The target is a bacterial Rrf2 family transcriptional regulator.

Target sequence: MSQKNVQFSLAAHIVAVLGYHHGSSVTTAVLADSVRADATFVRRSVAKLARAGVITTTRGQHGACRLARPPTEVTLLEVYRASEAPPPFALHEYAEEPLCSVSANFKPSMCELLLDTTSRFESGLAELTVADLVGRIRVIETTYGANSINASRRALGTNNVPQTL

Starting minibinder sequence: SAKRILKEMVENVKQFIKDAREMLKNNEDLEELLKITKQFIDNSKSILEDFNLKSDPDYKELKKLKKELEELKKEVEKKIKKQ

In silico complex, binder last:
């Protein structure tokens, strides 16, 4: 039910945890807790990532996971392909009506038109790494930390209240 | 993208150090300050390792700021031990 368009996102979240903790192994239980998804889906995504060589695992039901290469060397395109996500522009399935020129020719015509768009999508993912994703996460985390300290200073006193007369 | 990450991190660390030094002078929330200081150190270290742009001005600045964060951490730890 909830698998529509989430296979890549789930895989990306898993590798983000592994990249954030690069140098350490992360258990499947920790991954499931972070992802907030059913353990079956997490195990399947881990298996796909391992099969593609994106991560390594210890064998067993509760095996530990780590990235196979440094986060700077793992592209989001590799993660996308390993996730086996459906293509972003999937066409509906239908039986062609040969007496309708559009019905008969839509699928091959639309596929040809979308070749360049699909190529640009994949090129975009190839330019991004797990390190880029983790780096953005760390920046956002530090933004929250800086705001938390600033809020504490405002609660205990002020250094930015303008003097008004 | 790497240059933007470095720039944003520099901005965050500069603001944090400024606010943190004021809190340290007033002995305010030292345990929370230590926790957040450690987070900034870990994140700065990882970003510098991942985005090895040694000639970039923000890379150089972040490396300098990381040393300031390490000094701040030691100062906070000393004040906590005196409580």
């Amino acid at each position: 039910m909830s698998q529509k368009n989430v296979q890549f996102s789930l895989a990306a979240h898993i590798v983000a945890v592994l990249g954030y903790h690069h140098g350490s192994s992360v258990t499947t239980a920790v991954l499931a807790d972070s992802v907030r998804a059913d353990a079956t889906f997490v195990r399947r995504s881990v298996a796909k990532l391992a099969r593609a060589g994106v991560i390594t695992t210890t064998r067993g039901q509760h095996g530990a996971c780590r990235l196979a290469r440094p986060p700077t060397e793992v592209t989001l395109l590799e993660v996308y392909r390993a996730s086996e996500a459906p293509p972003p522009f999937a066409l509906h399935e239908y039986a062609e009506e040969p007496l309708c020129s559009v019905s008969a020719n839509f699928k091959p015509s639309m596929c040809e038109l979308l070749l360049d768009t699909t190529s640009r999508f994949e090129s975009g993912l190839a330019e991004l790494t797990v390190a880029d994703l983790v780096g953005r996460i760390r920046v956002i985390e530090t933004t929250y930390g800086a705001n938390s300290i600033n809020a504490s200073r405002r609660a205990l006193g002020t250094n930015n209240v303008p003097q008004t007369l | 993208s790497a240059k933007r990450i470095l720039k944003e991190m520099v901005e965050n660390v500069k603001q944090f150090i400024k606010d943190a030094r004021e809190m340290l002078k007033n002995n305010e929330d030292l345990e929370e300050l230590l926790k957040i200081t450690k987070q900034f150190i870990d994140n700065s270290k990882s970003i510098l390792e991942d985005f090895n742009l040694k000639s970039d001005p923000d890379y150089k600045e972040l490396k300098k700021l990381k040393k300031e964060l390490e000094e701040l951490k030691k100062e906070v730890e000393k004040k906590i031990k005196k409580q």

All structures and binding effects here are computed rather than measured, and they may be mistaken.

In the first trial, E8A appears to be neutral for predicted binding. Glu8, in the binder's first helix, forms a salt bridge with target Arg136 and rests against target Val139. Alanine keeps only the latter contact, and binder Glu28 also leaves target Leu156. The salt bridge seems dispensable, perhaps because water competes for such charged pairs. The starting design remains the running best.

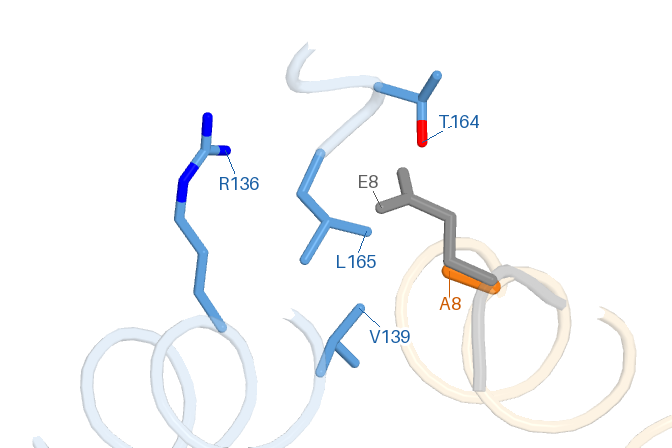
E8A near target Arg136 and Val139, with the old side chain gray, the new one orange and target residues blue. Dashes in these pictures mark polar contacts in a single prediction; the text follows the consensus of the predictions, so the two can differ.

For Q39H, the predicted outcome is essentially no change in affinity. Gln39, in the binder's second helix, only grazes target Glu141, as does histidine. Elsewhere, binder Asp19 and Glu22 lose touch with target Arg153 at no evident cost. The change is not kept.

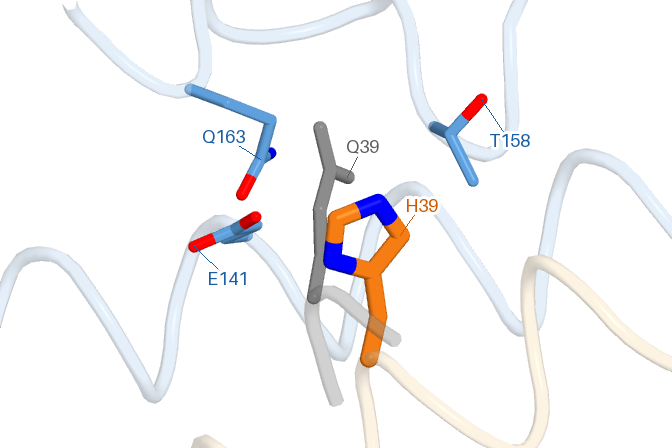
Q39H with target Glu141, Thr158 and Gln163.

Introduce M23W, D29N, E32M and F40H together, and the result is a steep decline in predicted binding. No reliable complex emerges, so only the old contacts offer clues. Binder Met23 lies against target Ile149 and Arg153, and Phe40 covers target Thr142, Gly145 and Ala146, while Asp29 and Glu32 are peripheral. Tryptophan may crowd the first site, or histidine may be too polar for the second. The set is discarded.

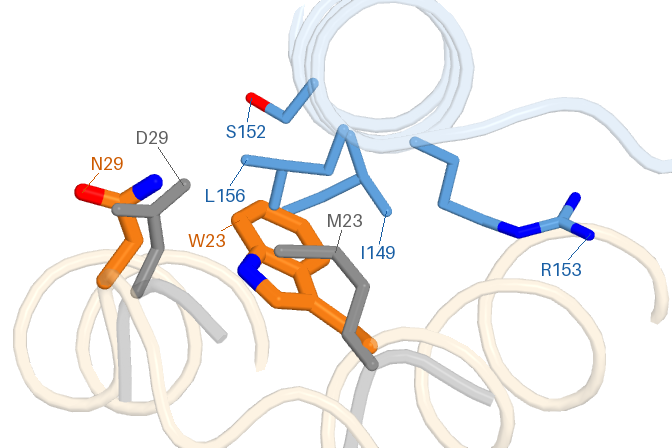
M23W and D29N laid onto the earlier design's pose, near target Ile149, Ser152, Arg153 and Leu156.

With N43T installed, the design is expected to be a far inferior binder. Asn43, in the second helix, hydrogen-bonds to target Arg138 and Glu141 and also touches Thr142. Threonine is shorter and branches close to the backbone, which may suit this helical site poorly. The variant cannot be placed with confidence, leaving it unclear whether shape or lost bonds matter more. Asparagine stays.

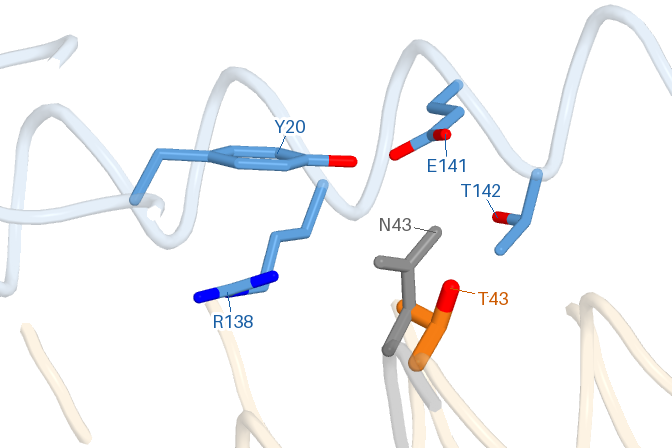
N43T among target Tyr20, Arg138, Glu141 and Thr142.

Compared with the running best, the combination of E8S, E32R and F51E produces much looser predicted binding. It gives no trustworthy structure and is dropped. Since alanine is tolerated at binder position 8, losing that salt bridge is an unlikely explanation by itself. Reversing the charge at position 32 could contribute, as could placing a carboxylate where the loop residue Phe51 meets nonpolar target Ala131.

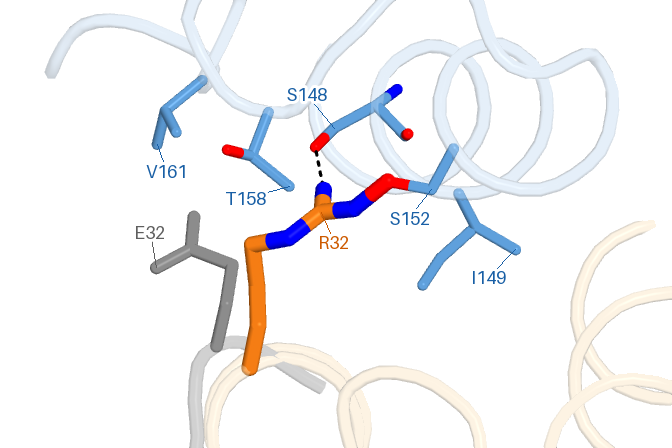
E32R near target Ser148, Ile149 and Ser152.

Within the binder, the changes E22D, N43F, S46T and D50L sharply decrease predicted affinity. The original Asn43 and Ser46 both hydrogen-bond to target Arg138, Glu22 touches target Arg153, and Asp50 meets target Thr72 and Ala131. A bulky ring at 43 and a branched neighbor at 46 may crowd Arg138, but without a dependable complex no single change can be blamed. None is retained.

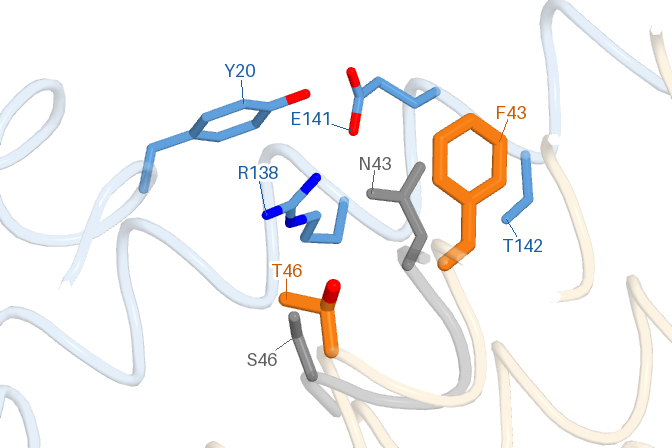
N43F and S46T with target Tyr20, Arg138, Glu141 and Thr142.

In the calculations, N12D, F40Y and D50Q together appear to compromise binding severely. Asn12, in the first helix, hydrogen-bonds to target Thr142, Thr143 and the backbone of Val139. Aspartate would bring a charge into this close contact, and tyrosine at 40 would add a hydroxyl near the target's small Gly145 and Ala146. Either could be costly, though the binding arrangement is too uncertain to tell. The running best stands.

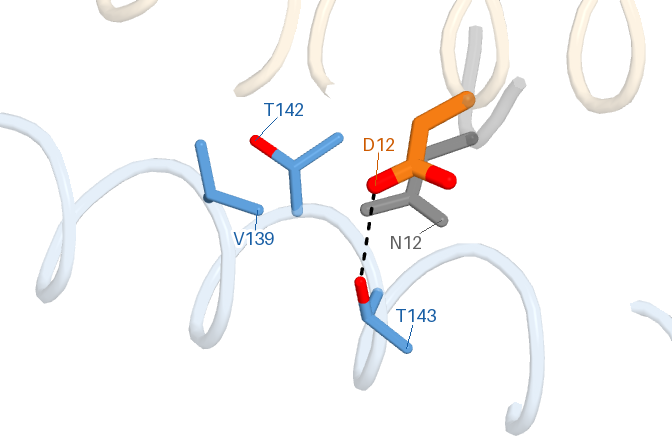
N12D beside target Val139, Thr142 and Thr143.

For M9L, D19W and A20F, all in the first helix, the predicted outcome is a loss of affinity. Leu9 preserves methionine's contact with target Thr142. Trp19 trades a salt bridge with target Arg153 for packing against Ile149 and Asn150, while Phe20 finds no lasting partner. Binder residues 12, 28 and 40 also shed contacts, suggesting that the added bulk disturbs the fit. These changes are set aside.

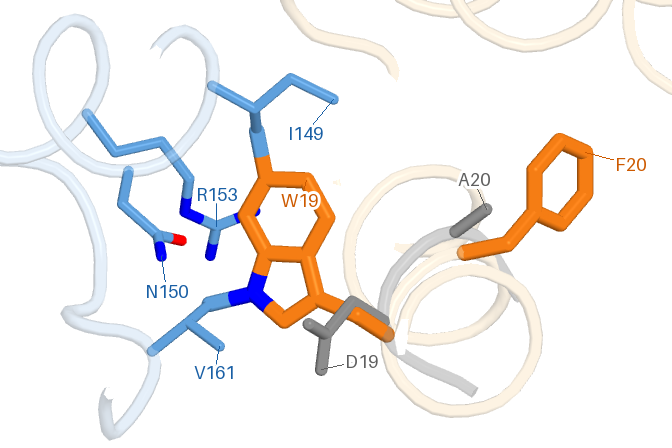
D19W and A20F near target Ile149, Asn150 and Arg153, with the old binder laid onto the new pose.

Introduce A20L, E22D, E28A and F51E, and predicted binding falls steeply. Binder Ala20 only brushes target Ile149, while Glu22 and Glu28 reach target Arg153 and Leu156. F51E again puts a charge by target Ala131, but E22D also recurs from an unfavorable set, and no credible structure is available to separate them. All four are left behind.

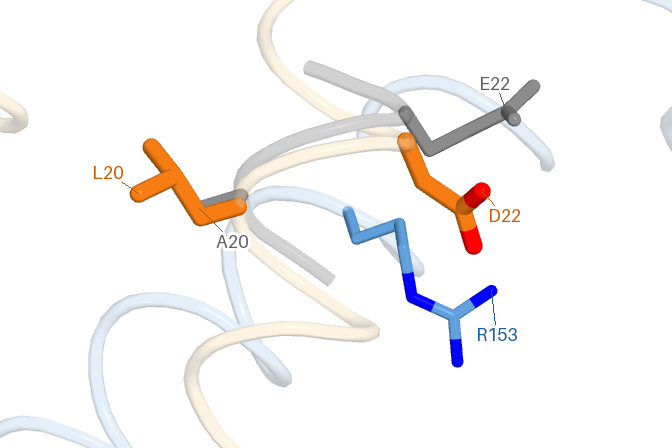
E22D and A20L with target Arg153.

With F16Y, D29N and F51Y installed, the design is predicted to be a roughly equivalent binder. Tyr16 keeps the contact with target Ile149, and Asn29 remains peripheral. Tyr51 touches target Thr72 and Ala131 and hydrogen-bonds to Asp132 and the nearby target backbone. However, binder Asp50 loses its hold on Thr72 and Ala131, so gains and losses may cancel. The running best is unchanged.

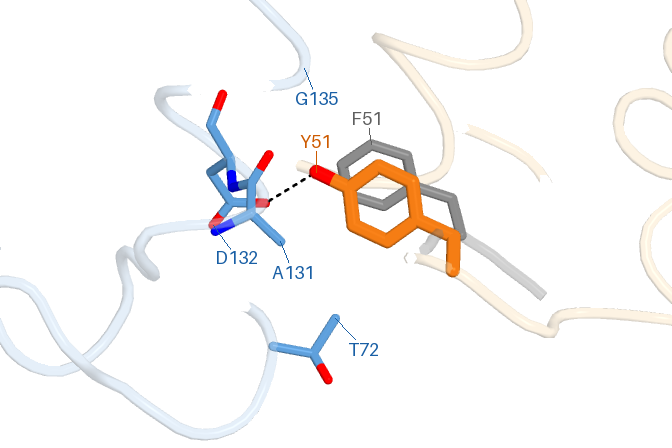
F51Y with target Thr72, Ala131, Asp132 and Gly135.

Relative to the running best, I5V, E8M, E32D and Q39R produce looser predicted binding. Val5 still meets target Gly135, and Arg39 gains contacts with target Glu141 and Gln163. Meanwhile, Met8 cannot pair with target Arg136, Asp32 loses a faint contact with target Ser148, and binder Asn12 leaves target Thr142. The scattered losses may outweigh the gains, and the set is not kept.

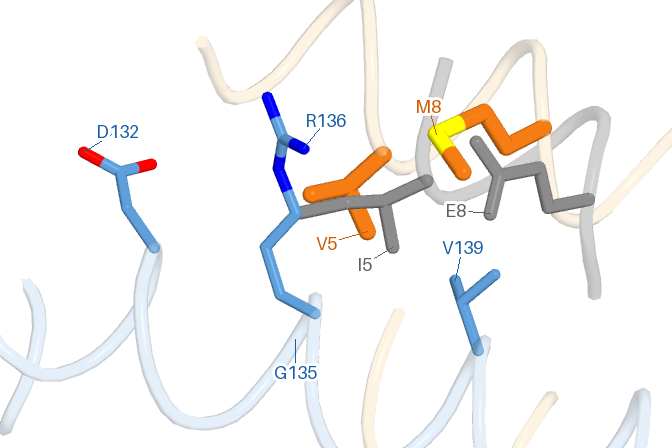
I5V and E8M near target Asp132, Gly135, Arg136 and Val139.

Within the binder's second helix, the changes E32H, I36V and D50F increase predicted affinity. His32 turns a glancing contact with target Ser148 into a hydrogen bond, and Val36 maintains packing against target Gly145 and Ile149. Phe50 meets target Pro71, Ala131 and Val134, a nonpolar patch that plausibly suits a ring better than a carboxylate. Neighboring Phe51 also gains target Gly135. The individual contributions are unresolved, and all three changes enter the new running best.

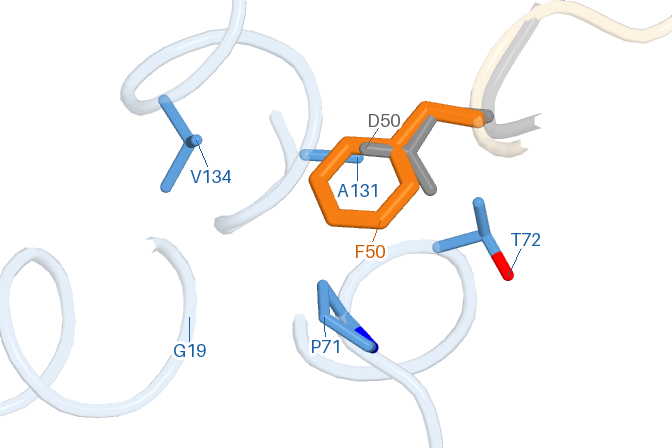
D50F among target Gly19, Pro71, Thr72, Ala131 and Val134.

According to the modelling, E8Q, E28R, L33H and F51L appear to compromise binding badly. They yield no convincing complex and are discarded. Leucine removes the aromatic ring that covers target Ala131 and Gly135, while His33 puts a polar group near target Ile149. Arg28 might also repel target Arg153. Any of these could contribute.

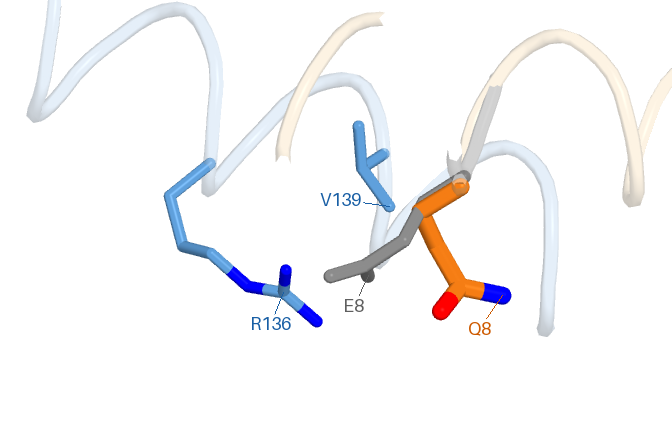
E8Q beside target Arg136 and Val139.

For N12V alone, the predicted outcome is a gain of affinity. Valine gives up asparagine's hydrogen bonds to target Val139, Thr142 and Thr143 and simply sits against Thr142. Binder Gln39 and Asn43 gain hydrogen bonds to target Glu141 and Thr142, respectively. Burying a polar group means stripping away its water, so a compact nonpolar residue may be the cheaper fit here. That reading also agrees with the poor result for the set containing N12D. Val12 joins the running best.

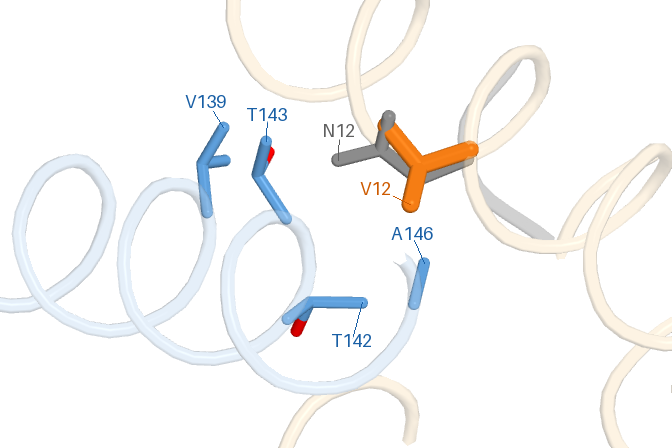
N12V with target Val139, Thr142, Thr143 and Ala146.

Introduce M9Q, V13S, M23L and N43A, and the result is an improvement in predicted binding. Gln9 replaces methionine's packing with a hydrogen bond to target Thr142, while Ser13 has no persistent target contact. Leu23 keeps target Ile149 and Arg153 and adds Ser152 and Leu156. Binder Val12 shifts to target Thr143, and Phe16 gains target Ala146. Ala43 still touches target Arg138 but surrenders all of asparagine's hydrogen bonds, so these are not essential in this setting. The earlier trouble with threonine may therefore reflect its shape, although the surrounding sequence now differs. The four changes are carried forward together, with none individually credited.

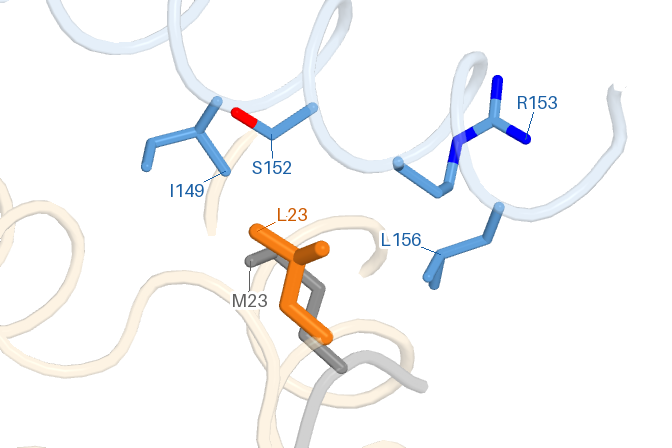
M23L with target Ile149, Ser152, Arg153 and Leu156.

This design is the overall best. It carries M9Q, N12V, V13S, M23L, E32H, I36V, N43A and D50F, has a confidently modelled interface, and is predicted to bind far better than the starting design.

Final sequence: SAKRILKEQVEVSKQFIKDARELLKNNEDLEHLLKVTKQFIDASKSILEFFNLKSDPDYKELKKLKKELEELKKEVEKKIKKQ

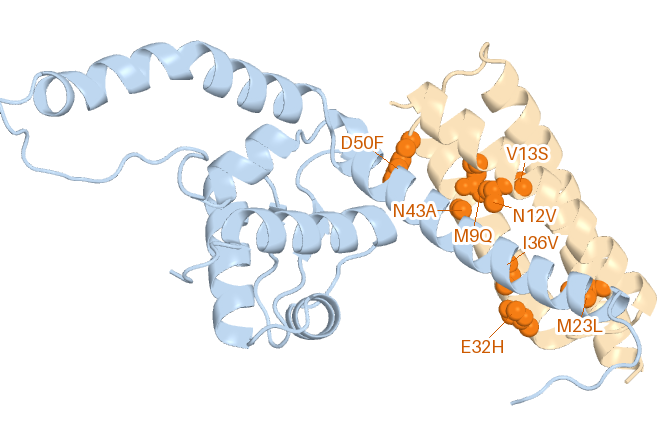
The whole final complex, with the target pale blue, the binder pale orange and side chains that differ from the start shown as orange spheres.

For this target, the predictions favor two binder helices presenting well-fitted nonpolar side chains to the helical surface from Ala131 to Leu156. Binder Phe16, Leu23, Leu33, Val36 and Phe40 cover the region around target Ala146 and Ile149, while Phe50 and an aromatic residue at 51 cover the patch around target Ala131. The clearest single preference is for valine over asparagine at binder position 12, facing target Thr142 and Thr143.

Polar partners in the favored design include binder Gln9 for target Thr142 and His32 for target Ser148. Acidic residues at binder positions 8, 19 and 22 pair with target Arg136 and Arg153, though these salt bridges seem less decisive. Binder position 43, against target Arg138, accommodates asparagine or, in the final setting, alanine, whereas threonine is strongly disfavored in the starting design. On the weaker evidence of grouped changes, the predictions also discourage large rings at binder positions 19, 20, 23 and 43, negative charge at 12 and 51, and replacing Phe40 with a more polar ring.